# Tuning a nanobody against a PRD domain protein

The target is a PRD domain protein from Anaerotruncus colihominis.

Target sequence: MTTLDRVKNVEEKMELTPELSASVEKHVPALLEDLEREGVAFDENSGIGFISHAINLVKRLESGEKVNDLGEDVLSQLEKDALNASRKVLEPIEKAYGITLDHSELALVTIHVQAAMMKMKKA

Starting nanobody, numbered sequentially along the chain: QVQLQESGGGLVQAGGSLRLSCAASGSSFFLLSAGWYRQAPGKEREQVAGIKGYRNTNYADSVKGRFTISRDNDTVYLQMNSLKPEDTAVYYCAAKVILLDDNYEKVDYWGQGTQVTVSS

All structures and binding outcomes here are predictions, with no experimental measurements behind them.

## CDR1 and CDR2

Against the target, the F30P, L32M variant is predicted to perform far worse than the starting design, our reference until something beats it. In the binder's CDR1, F30 rests on target L78 and I111, and L32 on target V74 and Q77. The variant cannot be placed reliably on the target. Proline removes an aromatic ring and restricts the backbone, but methionine may share the blame.

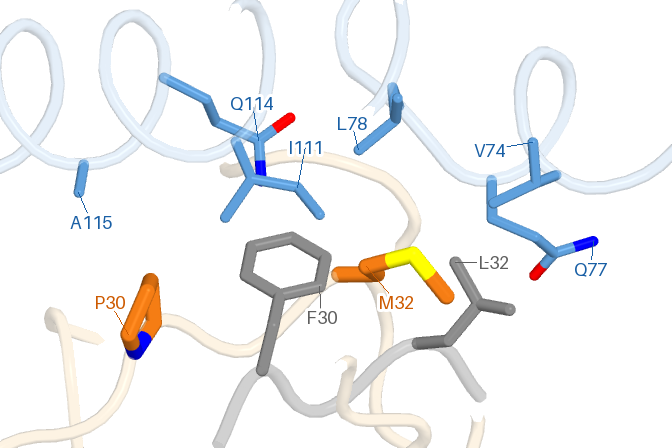
F30P and L32M near target V74, Q77, L78 and I111, with old side chains gray, new ones orange and target residues blue. Throughout, dashed lines are the polar contacts of just the one model drawn; the text follows the consensus of the predictions, so the two can differ.

Let's talk about L32N with R55K. The pair hurts predicted binding. The polar N32 only grazes target V74 and Q77, where leucine packed. In CDR2, R55 formed a salt bridge with target E79, while K55 finds no lasting partner despite carrying the same charge.

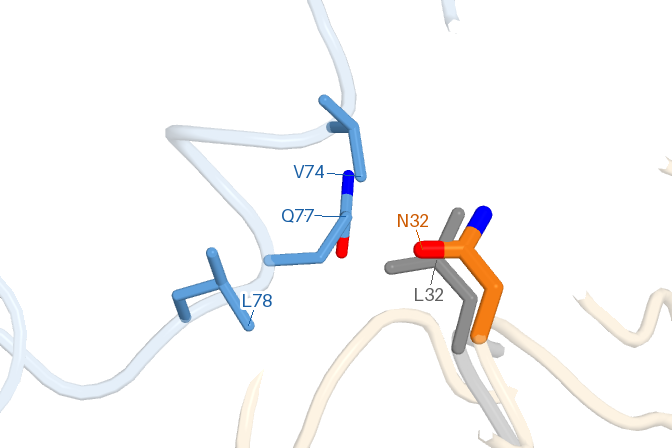
L32N beside target V74, Q77 and L78.

As a variant of the reference, G53E is predicted to be a much weaker binder. This CDR2 glycine lightly touches target Q77, and with glutamate no dependable binding arrangement emerges. The site may lack room for a side chain, or the loop may need glycine's flexibility.

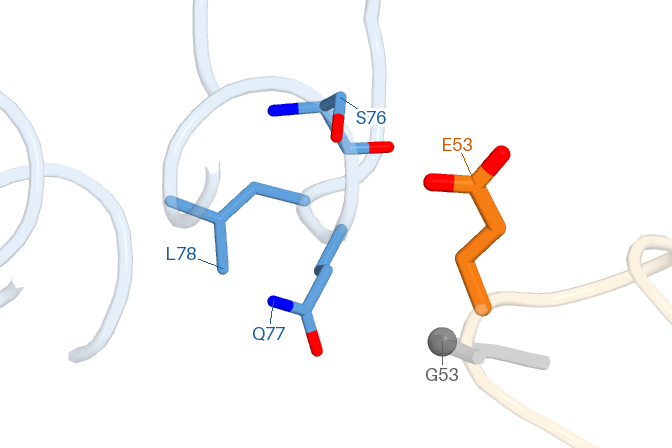
G53E beside target S76, Q77 and L78.

## CDR3 and the surface around target L70 and L108

The F30I, Y104K variant looks like a far worse binder than the reference in the predictions. Binder I30 keeps target I111 but loses L78. In CDR3, K104 still lies against target L108 but lacks the tyrosine's hydrogen bond to target H53. A smaller side chain at 30 or a charge beside a leucine could each be costly, and new CDR2 contacts with target D81, Q114 and M118 do not compensate.

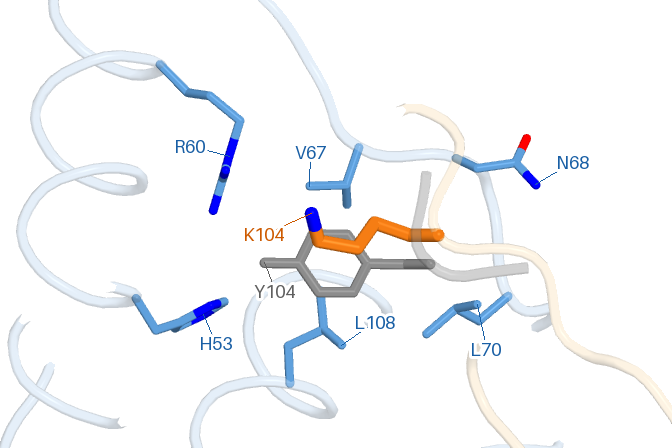
Y104K among target H53, V67, N68, L70 and L108.

Against the target, the Y104I, K106Y variant is predicted to perform better, and it becomes the reference. Binder I104 also gives up target H53, so that bond appears dispensable. It offers target L108 a nonpolar partner, and its backbone hydrogen-bonds to target N68. Binder Y106 trades lysine's salt bridge with target D73 for a hydrogen bond, drops the bond to the target's L70 backbone, and packs against L70 and V74. CDR1 adjusts too, with F30 exchanging target L78 for H112 and L32 exchanging target V74 for I111. Either change could drive the gain.

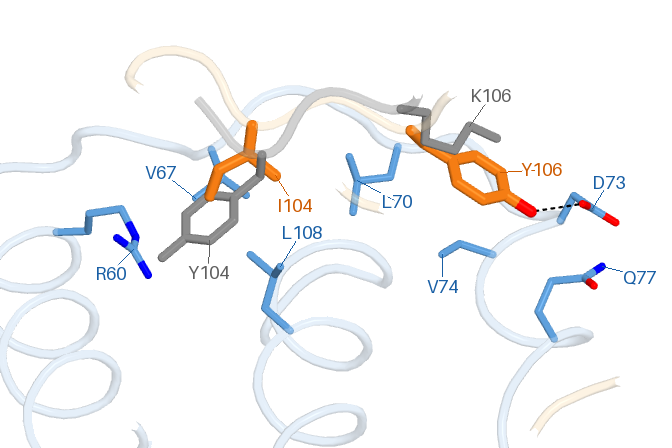
Y104I and K106Y with target V67, L70, D73, V74 and L108.

Let's talk about I104V with Y106F. Together they badly hurt modelled binding. The shorter V104 loses hold of target N68 and L108. Binder F106 keeps target L70 but loses V74 and, lacking a hydroxyl, the bond to D73. The nanobody shifts and CDR1 sheds contacts, suggesting that small trims in CDR3 can unsettle another loop.

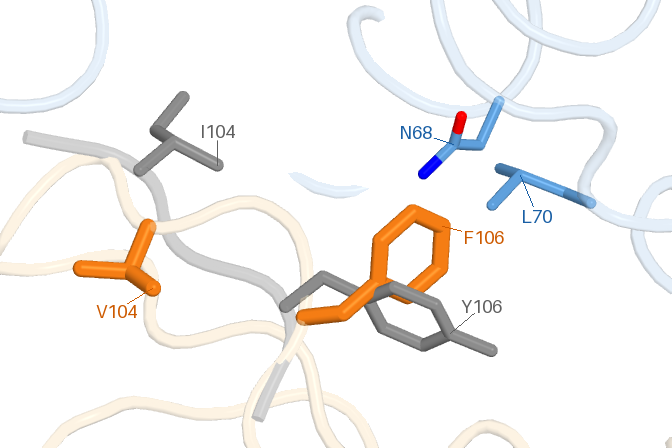
I104V and Y106F near target N68 and L70, with the old binder laid onto the new pose.

## The loops facing target Q77 and E79

As a variant of the reference, G53N with N56H is expected to bind much more weakly. In the reference, binder G53 shares a backbone-to-backbone hydrogen bond with target Q77, and N56 just brushes target E79. Both new residues hydrogen-bond to target D73, and N53 leans on target Q77, but the backbone bond is gone. The binder moves and CDR1 loses packing, so the new bonds seem a poor exchange.

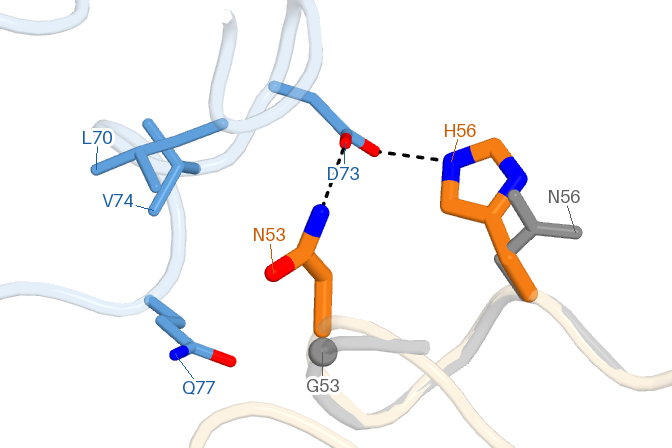
G53N and N56H near target D73 and Q77, with the old binder superimposed on the new pose.

The S33D, R55K variant looks far worse than the reference in computed binding. Binder S33 hydrogen-bonded to target Q77, which D33 scarcely reaches. Binder R55 formed salt bridges with target E79 and D81, while K55 again holds nothing steadily, and the nanobody sits differently. Arginine's broad charged group may suit this acidic pair better, though the aspartate could also be responsible.

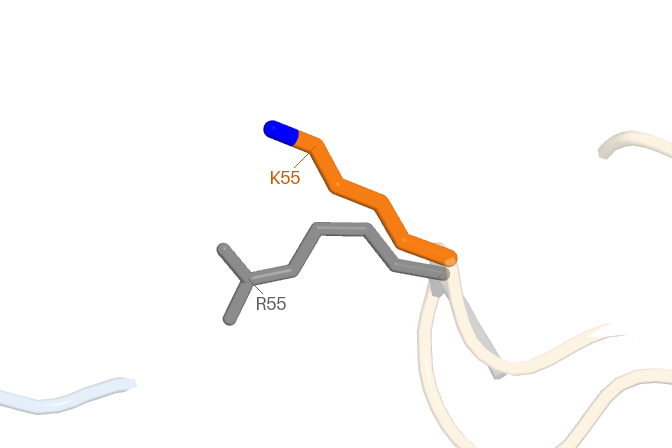
R55K, with the old binder laid onto the new pose and no target residue close enough to draw.

Against the target, the L32I, R55P variant is predicted to perform worse than the reference. Binder L32 nestled among target Q77, L78 and I111, whereas I32 meets target L70 in a different binding arrangement. Proline has neither arginine's charge nor a backbone NH, and the links from position 55 to target E79 and D81 disappear.

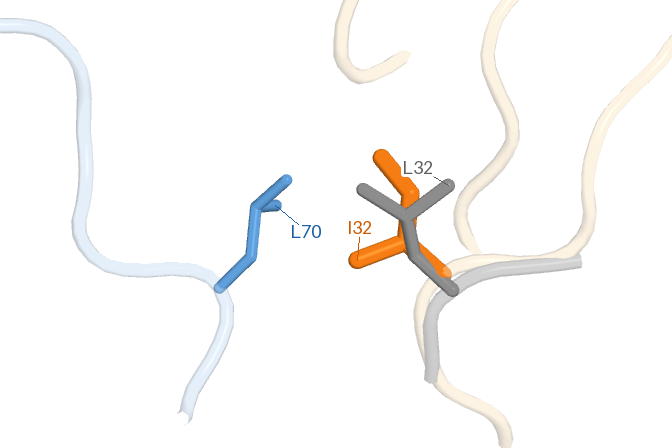
L32I beside target L70, with the old binder superimposed on the new pose.

## CDR3 and its neighboring loops

Let's talk about E105R with Y106R. The pair leaves predicted binding about the same, so the reference stays. Binder position 105 only skims the target with either charge. R106 gives up the tyrosine's packing but forms a salt bridge with target D73 and a hydrogen bond to the target's L70 backbone. These polar contacts may offset the lost packing.

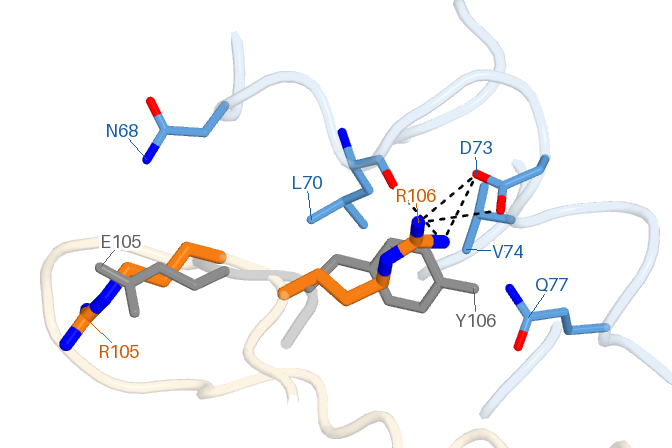
E105R and Y106R with target N68, L70, D73 and V74.

As a variant of the reference, L31I is a stronger predicted binder, and it is carried forward. Binder L31 had no stable contact, and I31 merely grazes target I111, so direct contact explains little. Elsewhere, binder F30 and framework residue N73 gain packing against target A115, and N73 hydrogen-bonds to that residue's backbone, while some packing on target Q77 and L70 is lost. Isoleucine branches close to the backbone and may alter how CDR1 sits.

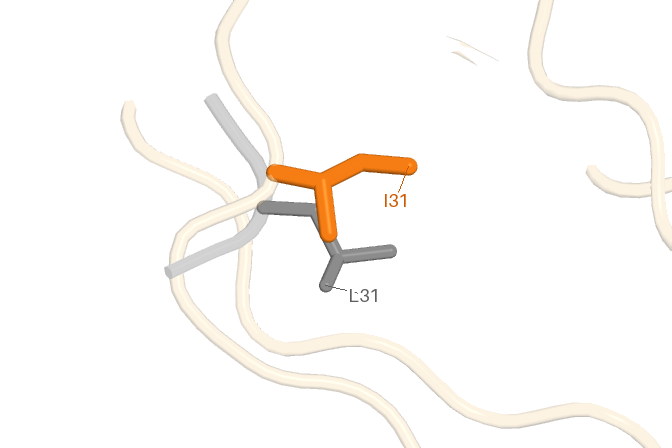
L31I, with no target residue near enough to draw.

The K52H, I98W variant looks like a much worse binder in the predictions. Binder K52 lay against target Q77 and I98 against target L108, but the variant yields no trustworthy complex. The rings may fit these spaces poorly, although there are no new contacts to confirm it.

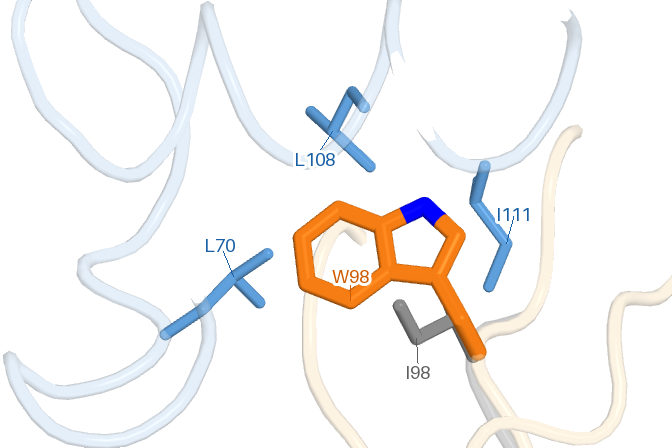
I98W near target L70, L108 and I111, with the variant laid onto the earlier design's pose.

Against the target, the N103K variant is expected to perform worse than the reference. Binder N103 hardly met target N68, while K103 hydrogen-bonds to it through its own backbone, and binder Y106 regains target L70. The cost appears to fall on CDR1, where L32 loses target L78 and I111, and S33 loses its bond to target Q77.

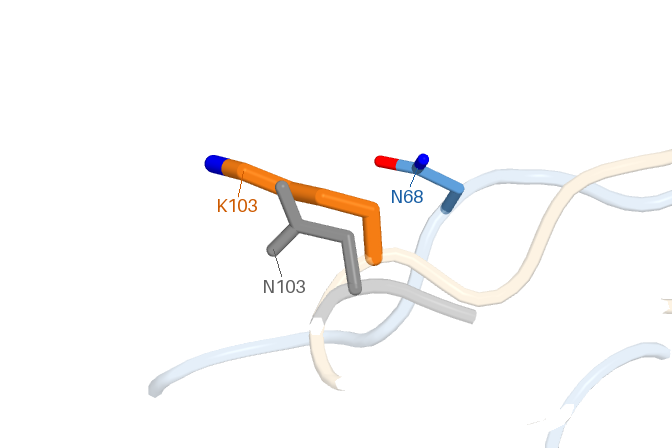
N103K beside target N68.

Let's talk about N103K with Y106K. This pair helps predicted binding and becomes the reference. Binder K103 again makes its backbone bond to target N68. In the outgoing reference, Y106 only hydrogen-bonded to target Q77. The restored K106 packs along target L70, bonds to its backbone and forms a salt bridge with target D73. Binder I98 also gains target L70, and L100 gains target H112. Since N103K alone fared worse, Y106K makes the difference in this background. Whether K103 contributes alongside it is untested.

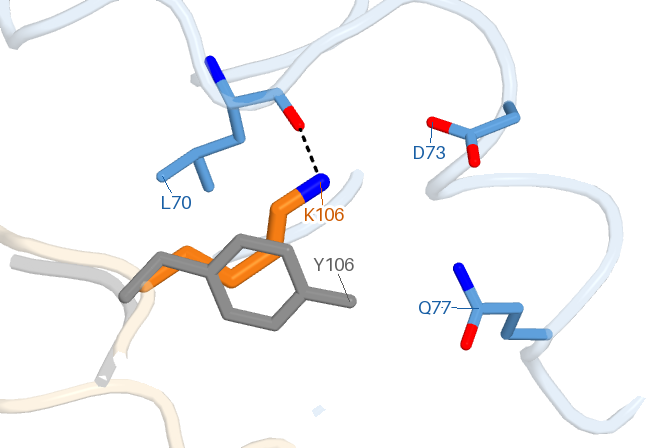
Y106K with target L70, D73 and Q77.

As a variant of the reference, I31L is a weaker predicted binder, so isoleucine stays. The reversal removes the faint touch on target I111, and binder L100 loses target H112. Isoleucine is thus favored in two backgrounds, probably through its effect on the surrounding loops.

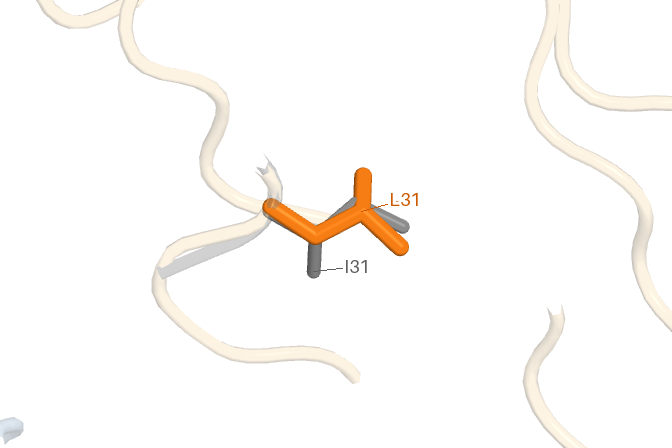
I31L, with no target residue within drawing range.

## The whole interface

The best design carries L31I, N103K and Y104I, with position 106 back at its original lysine. It is predicted to bind far better than the start, and its interface is modelled with confidence.

Final sequence: QVQLQESGGGLVQAGGSLRLSCAASGSSFFILSAGWYRQAPGKEREQVAGIKGYRNTNYADSVKGRFTISRDNDTVYLQMNSLKPEDTAVYYCAAKVILLDDKIEKVDYWGQGTQVTVSS

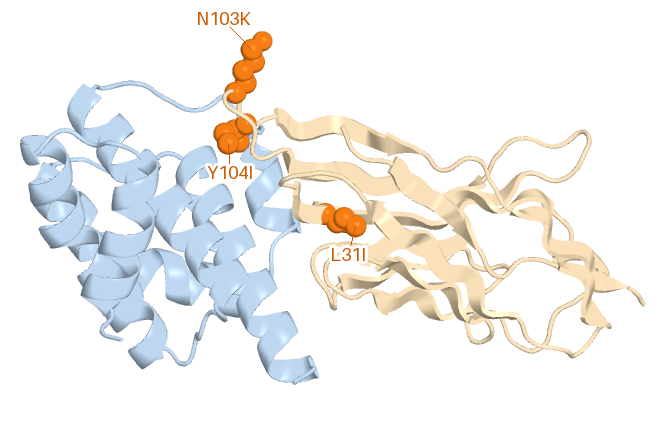
The final complex, with the target pale blue, the binder pale orange and side chains that differ from the start as orange spheres.

The predictions favor a nonpolar CDR1 surface, with F30 against target I111, H112 and A115, L32 against target V74, Q77, L78 and I111, and isoleucine between them at 31. They also favor keeping binder S33, K52 and G53 around target Q77, with Y54 on target E79, Q114 and M118, and R55 paired with target E79 and D81. Framework N73 adds a hold on target A115.

In CDR3, the favored combination has aliphatic side chains at 98, 100 and 104, with I104 against target V67 and L108. Position 106 appears to want a long side chain with a polar tip that can reach target D73. Lysine, tyrosine and arginine all occur in competitive designs, with lysine preferred over tyrosine alongside K103.

The clearest thing to avoid is replacing binder G53. Proline at 30 or 55, lysine at 55 or 104, replacements for L32, rings at 52 and 98, and trimming 104 and 106 also accompany weaker predicted binding, though each was tried only as part of a pair.